The target was a HigA-family addiction module antidote protein from Neisseria, the antitoxin of a toxin-antitoxin pair. The site on it combined hydrophobic and aromatic side chains and a glutamate from its helices with residues from neighboring loops.

Target sequence, possibly a single domain: MKMHNPAHPGLVLKEYINGASITDIAKRLGVSRVALSRIVNAQSSITPEMAVRLSQLLNTSPDFWLNMQAGYDLWQIRQRKTFDIAPLFPEPPLSSMQTGARA

Starting nanobody (VHH) sequence: ELQLVESGGGLVQAGGSLTVSCAASGFTVSDYLMGWSRQAPGKERELVAGIFSAGYIDYADTVKGRFTISRDNAKNTLYLQMNSLKPEDTAMYYCARLKGFRFGGVNPNAYWGQGTQVTVSG

Modelled complex:
């Protein structure tokens, strides 16, 4: 599901592990408490390595975490920046399956 | 006072579909991690779907691709649409306000409703 103004995935992780010690969860993940704390407080991204670690601990797919992070990052950049980049091809490229379409 | 009232259960043929709903009062469903659990006779209650306060959704592997959790914030109601039902989906289905999220086990810190029975024959 694409989301308008999605929450930082660290806040989802915080809900996911609610009721557990941050120190204990970090130990189980094999990371520092500071690294996990920054994520759950929306101060650091979930990296692919962390997504794999979380998926093993929490029995999720790694894609669950990475997709949330990507959606958050894309929303944030779109709100702060525009880029002046022209298309590589001024016209849409022809499809290999086209029978004559030119668009 | 917190109240969760499930409805919509019934008898359905294998391969069929059914939607159960959960009306919540005493709190706003969109502010909490909400989920659906089920318990078959002689088995432990298991979480099958959850929706986080921020709107993200996750499913147990056993129902992924067949079940859809959703919420209607205007009606303060949680839904579970169940498709391609199998006899092993037969269970009492409970709406839950969760503390923590865990598939494949008992969540002792959840608040549950009274449940609605779903029976899949054939």
């Amino acid at each position: 599901m694409k989301m308008h103004n999605p929450a930082h995935p660290g806040l989802v992780l915080k809900e996911y592990i609610n009721g557990a010690s941050i120190t204990d969860i970090a130990k189980r993940l094999g990371v520092s408490r500071v690294a996990l704390s920054r994520i759950v407080n929306a101060q650091s991204s979930i990296t692919p390595e962390m997504a794999v670690r979380l998926s093993q601990l929490l029995n999720t797919s790694p894609d669950f975490w990475l997709n949330m992070q990507a959606g958050y990052d894309l929303w944030q950049i779109r709100q702060r920046k525009t880029f002046d980049i022209a298309p590589l091809f001024p016209e849409p490229p022809l499809s290999s399956m086209q029978t004559g379409a030119r668009a | 006072e917190l109240q969760l009232v499930e409805s919509g259960g019934g008898l359905v043929q294998a391969g069929g579909s059914l939607t159960v709903s959960c009306a919540a009062s005493g709190f706003t469903v969109s502010d909490y991690l909400m989920g659906w659990s089920r318990q078959a006779p002689g088995k432990e209650r298991e979480l099958v779907a959850g929706i986080f306060s921020a709107g993200y959704i996750d499913y147990a592997d056993t129902v992924k691709g067949r079940f859809t959790i959703s919420r209607d914030n205007a009606k303060n109601t949680l839904y579970l649409q169940m498709n391609s039902l199998k006899p092993e989906d037969t269970a009492m289905y409970y709406c839950a306000r969760l503390k923590g999220f865990r598939f494949g086990g008992v969540n002792p810190n959840a608040y549950w409703g009274q449940g609605t029975q779903v029976t899949v024959s054939g």

Numbering runs sequentially along each chain and follows no antibody scheme. All structures and binding effects described here were computed, and none was tested experimentally.

At the start, the binder's CDR2 made most of the contacts. Its F52 lay against target V12, E15, Y16 and F64, its S53 hydrogen-bonded to E15, its Y56 met M3, A7, V12 and M68, and its D58 rested on F64. In CDR1, L33 touched target E15, while in CDR3, K99 and F101 met target N18 and Y16, respectively. Each round was compared with the baseline, the best design up to that point.

Round 1 tried S53->K/Y56->L, and predicted affinity was far lower. Binder S53 had held target E15 through both backbone and side-chain hydrogen bonds, while Y56 had covered a hydrophobic patch and bonded to the backbone of target A7. The variant could not be placed reliably, so its contacts were unknown, and this round could not divide the blame.

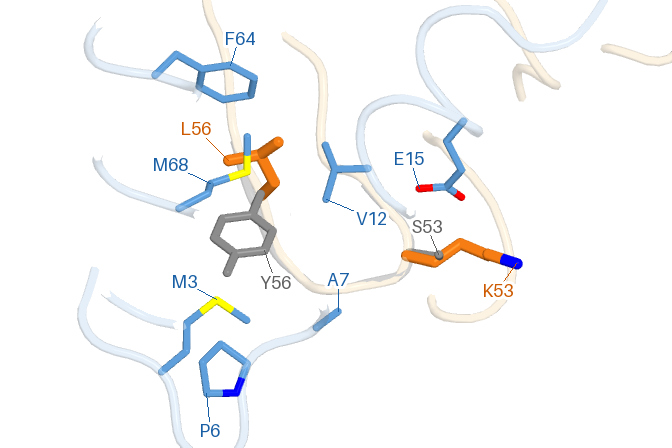
S53->K/Y56->L laid onto the earlier pose, with old side chains in gray, new ones in orange, and target residues including M3, V12, E15 and M68 in blue. In every panel, a dashed line is a polar contact in that particular model; a bond that most other predictions lack is treated as absent in the text.

In round 2, G100->T left predicted affinity about the same. Like glycine, threonine at this CDR3 position only grazed target E15, Y16 and N18. The backbone hydrogen bond between binder F101 and target Y16 disappeared without an evident net cost. The starting design remained the baseline.

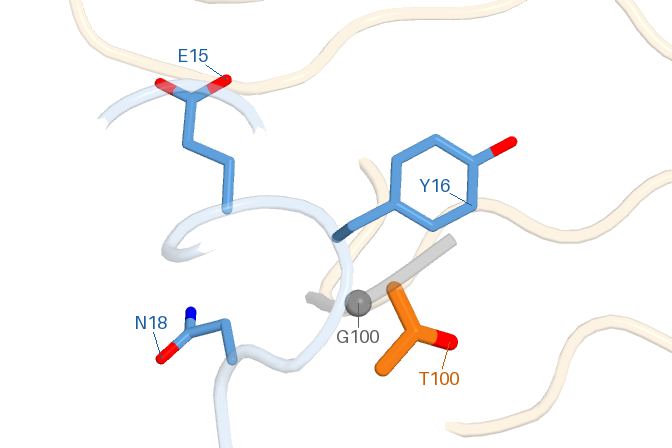
G100->T beside target E15, Y16 and N18.

Round 3 introduced Y32->N/I57->T, which was expected to enhance affinity. Binder position 32 in CDR1 scarcely reached target E15 before or after, and position 57 in CDR2 stayed at the fringe of target F64. Both side chains became smaller, but the contacts did not explain the gain, and neither substitution could be credited alone. Both entered the baseline.

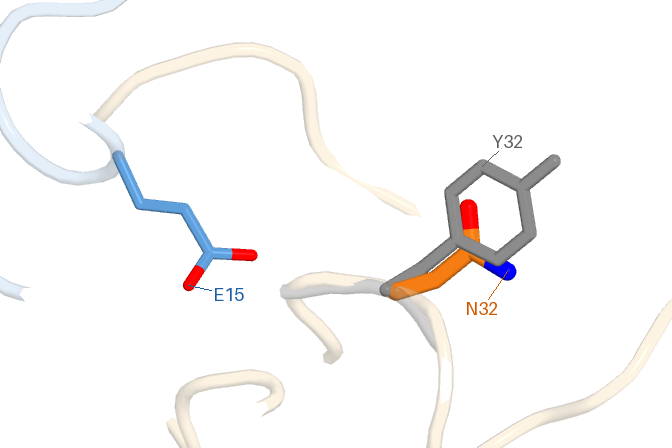
Y32->N near target E15.

D58->E, in round 4, was favored by the calculation and carried forward. Both acidic side chains rested against target F64. Glutamate keeps the charge and adds a methylene group, which may have let it lie more comfortably along the aromatic ring.

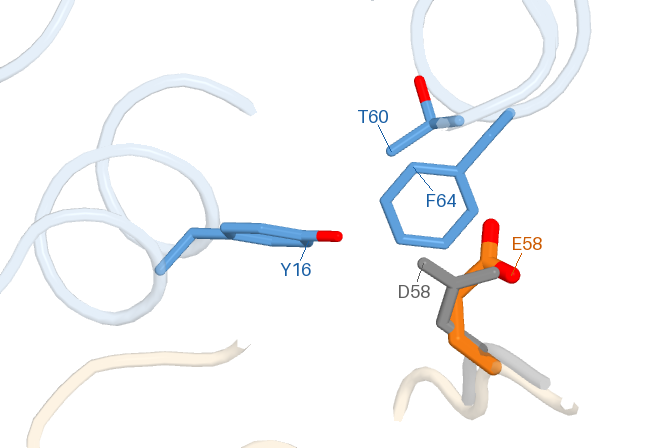
D58->E with target Y16, T60 and F64.

Round 5 made the CDR3 substitutions K99->F/F101->Y, which were predicted to weaken binding and were not kept. Tyrosine at 101 preserved the packing and backbone hydrogen bond with target Y16, whereas phenylalanine at 99 lost most of the lysine's contact with target N18. A flexible chain may suit that polar loop better than a ring, although the added hydroxyl at 101 could also have mattered. Binder Y56 regained its bond to the target A7 backbone, absent from the baseline by then, but this did not offset the loss.

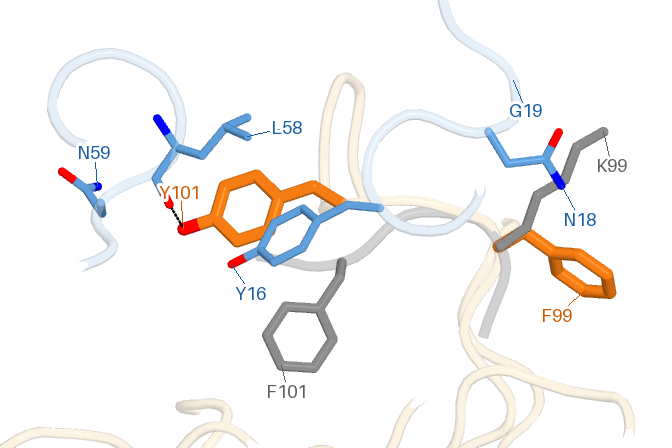
K99->F/F101->Y with target residues including Y16, N18 and G19.

Round 6 tested Y56->L alone, and it was expected to reduce affinity sharply. The tyrosine had spanned target M3, V12 and M68, while the leucine variant had no dependable binding orientation. Leucine is hydrophobic but shorter and branched, so the patch probably called for the reach and flat face of a ring. This substitution was therefore damaging even without its partner from round 1.

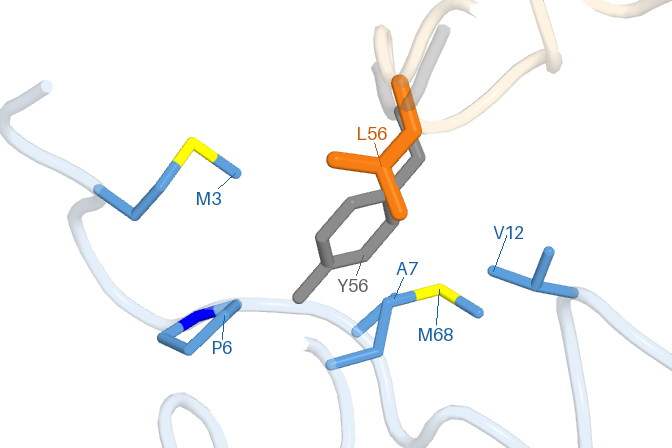
Y56->L among target M3, P6, A7, V12 and M68.

In round 7, F103->L was predicted to boost binding greatly, and it joined the baseline. Neither residue at this CDR3 position made a persistent contact with the target, so direct interactions offered no explanation. An effect on the shape of the loop was possible but unproven.

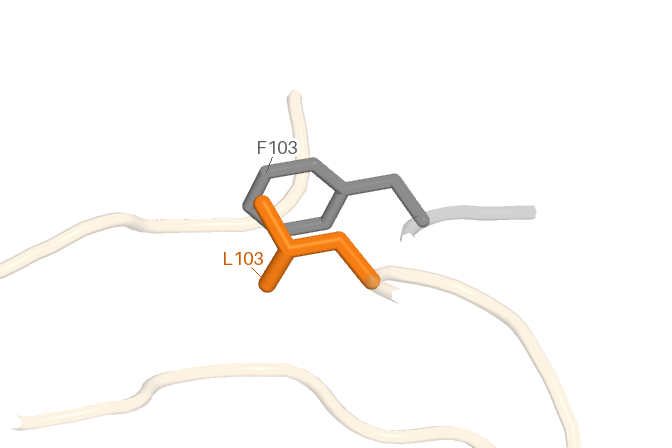
F103->L, with no target residue close enough to be drawn.

Round 8 combined F52->L/G100->L, a pair strongly disfavored by the calculation. In the baseline, binder F52 sat against target V12, E15 and Y16, and G100 now shared a backbone hydrogen bond with target N18. The variant gave no trustworthy model of the complex. Losing the ring, restricting the glycine's flexible backbone, or both could have been responsible.

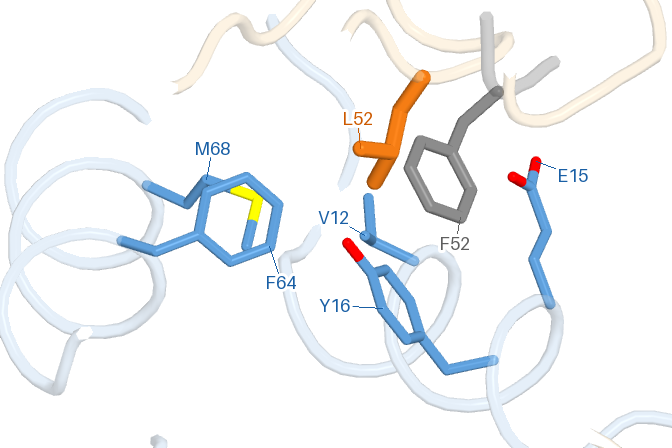
F52->L with target V12, E15, Y16, F64 and M68.

With F52->N in round 9, predicted affinity was much lower. No convincing bound arrangement emerged. A small polar amide was presumably a poor replacement for the broad nonpolar surface that phenylalanine had offered target V12 and Y16.

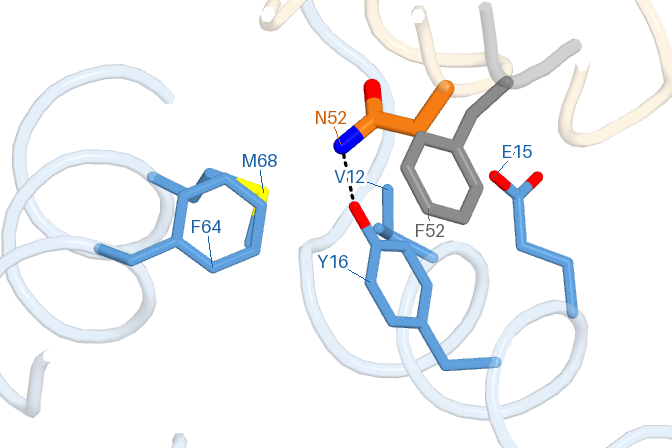
F52->N facing target V12, E15, Y16, F64 and M68.

Round 10 paired Y56->Q/F101->Y and was predicted to diminish binding severely. The substitutions altered the binder's ring on target M3, V12 and M68 along with its ring on target Y16, and the variant's position on the target became uncertain. As in round 5, F101->Y came with a partner, so its own effect stayed unresolved.

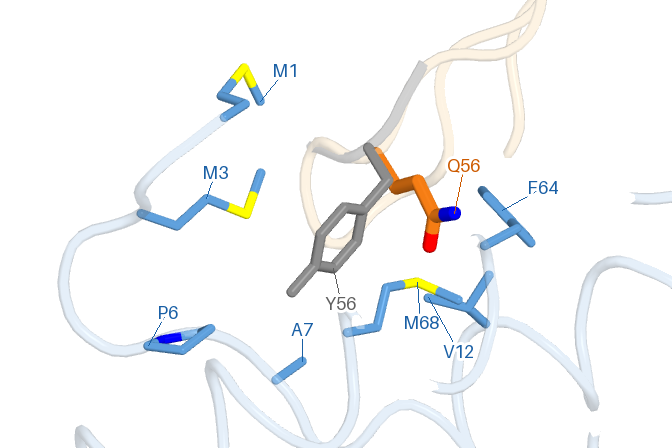
Y56->Q laid onto the earlier pose, near target residues including M3, V12 and M68.

F52->M, in round 11, was expected to reduce affinity substantially. Methionine is large and hydrophobic, yet this variant also could not be placed with confidence. Taken with the leucine and asparagine variants, it suggested that the surface formed by target V12, E15 and Y16 preferred a rigid aromatic ring.

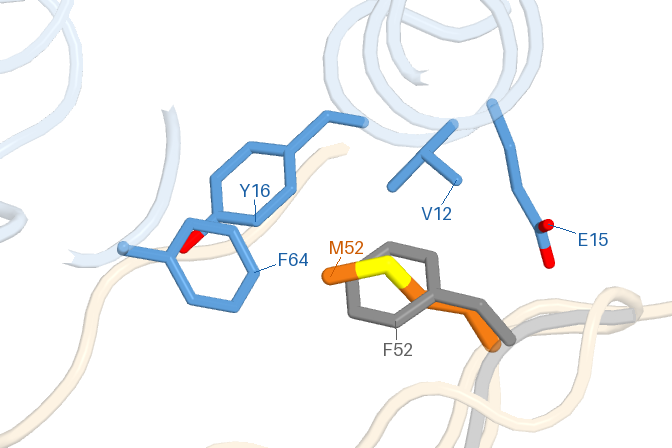
F52->M beside target V12, E15, Y16 and F64.

Round 12 reversed a CDR1 charge with D31->K, and the calculation was essentially indifferent. A lysine might seem a natural partner for target E15, but it made only glancing contact, as the aspartate had. The position was probably too peripheral for its charge to matter, and the baseline kept D31.

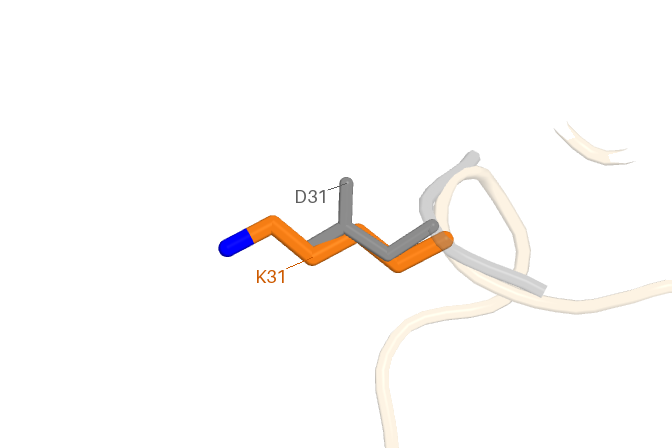
D31->K, with no target residue near enough to appear.

In round 13, Y56->Q on its own was predicted to weaken binding greatly. Glutamine still reached target M68 but gave up the tyrosine's contacts with M3 and V12. As with leucine, the likely shortcoming was an inability to cover the whole patch.

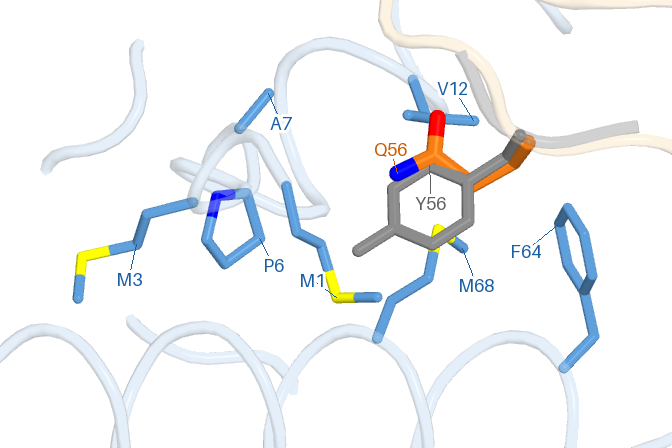
Y56->Q with target residues including M3, A7, V12 and M68.

Round 14 tried S53->A, and predicted affinity was far lower. Alanine retained the backbone hydrogen bond to target E15 but lacked the hydroxyl for the side-chain bond. So large a penalty for removing one oxygen suggested that the serine helped satisfy the glutamate's carboxylate, a group that is costly to shield from water without polar partners.

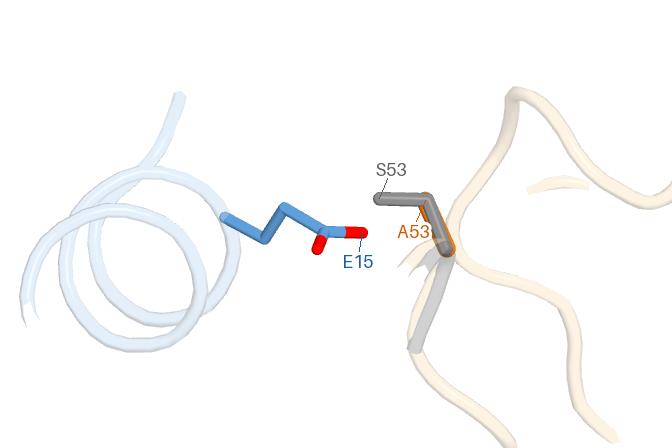
S53->A next to target E15.

T57->I/E58->W, in round 15, was heavily disfavored by the calculation. The restored isoleucine only skimmed target M1 and F64, and tryptophan lay on F64 as glutamate had. Elsewhere, binder L33 gained a backbone hydrogen bond to target E15, F52 reached target F64, and Y56 bonded to the target A7 backbone. These contacts did not explain the loss, a reminder that a busier interface need not rank higher. Neither substitution was isolated.

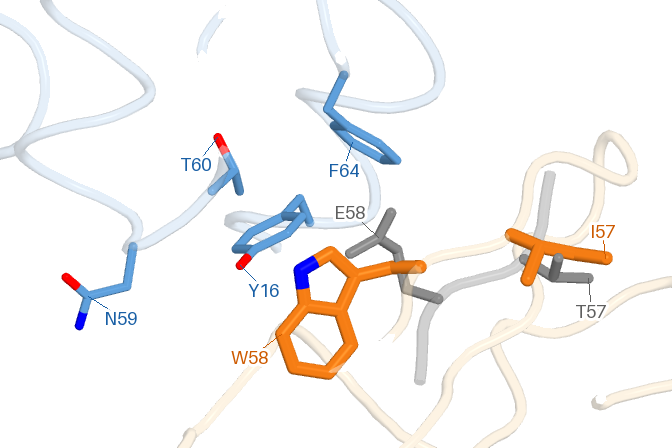
T57->I/E58->W with target Y16, N59, T60 and F64.

Round 16 introduced S53->G/G55->L, which was predicted to diminish binding markedly. Glycine removed the hydroxyl that had bonded to target E15, and leucine added bulk where binder G55 had lightly brushed target M1 and M3. No reliable complex was obtained. Given round 14, the missing hydroxyl may have been sufficient, leaving the effect of G55->L unknown.

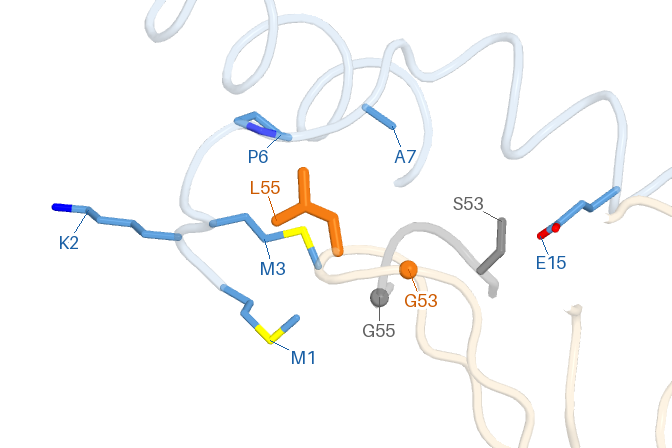
S53->G/G55->L laid onto the earlier pose, near target residues including M1, M3 and E15.

The best design overall was the baseline set in round 7, carrying Y32->N/I57->T/D58->E/F103->L. Its predicted affinity was far higher than that of the start, and its interface was modeled with moderate confidence.

Final sequence: ELQLVESGGGLVQAGGSLTVSCAASGFTVSDNLMGWSRQAPGKERELVAGIFSAGYTEYADTVKGRFTISRDNAKNTLYLQMNSLKPEDTAMYYCARLKGFRLGGVNPNAYWGQGTQVTVSG

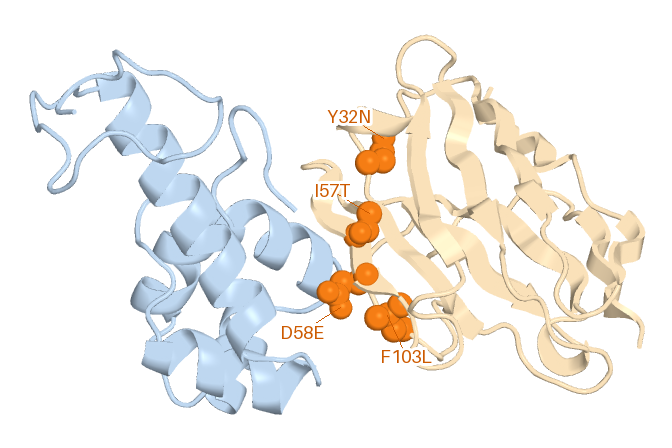
The whole final complex, with the target in pale blue, the binder in pale orange, and side chains that differ from the start as orange spheres.

Against this target, the predictions favored a binder built around three CDR2 residues: an aromatic F52 against target V12, E15 and Y16, a small hydroxyl-bearing S53 bonded to target E15, and an aromatic Y56 across target M3, V12 and M68. Beside them, glutamate at 58 was preferred to aspartate on target F64. Binder L33 added contact with target E15, while K99, G100 and F101 engaged target N18 and Y16 through packing and backbone hydrogen bonds, though their individual requirements were less clear. Away from the main contacts, the calculation favored leucine at 103 and the pair N32 and T57. It argued for avoiding nonaromatic replacements at 52 or 56, even hydrophobic ones, and loss of the hydroxyl at 53, as well as the combinations K99->F/F101->Y and T57->I/E58->W.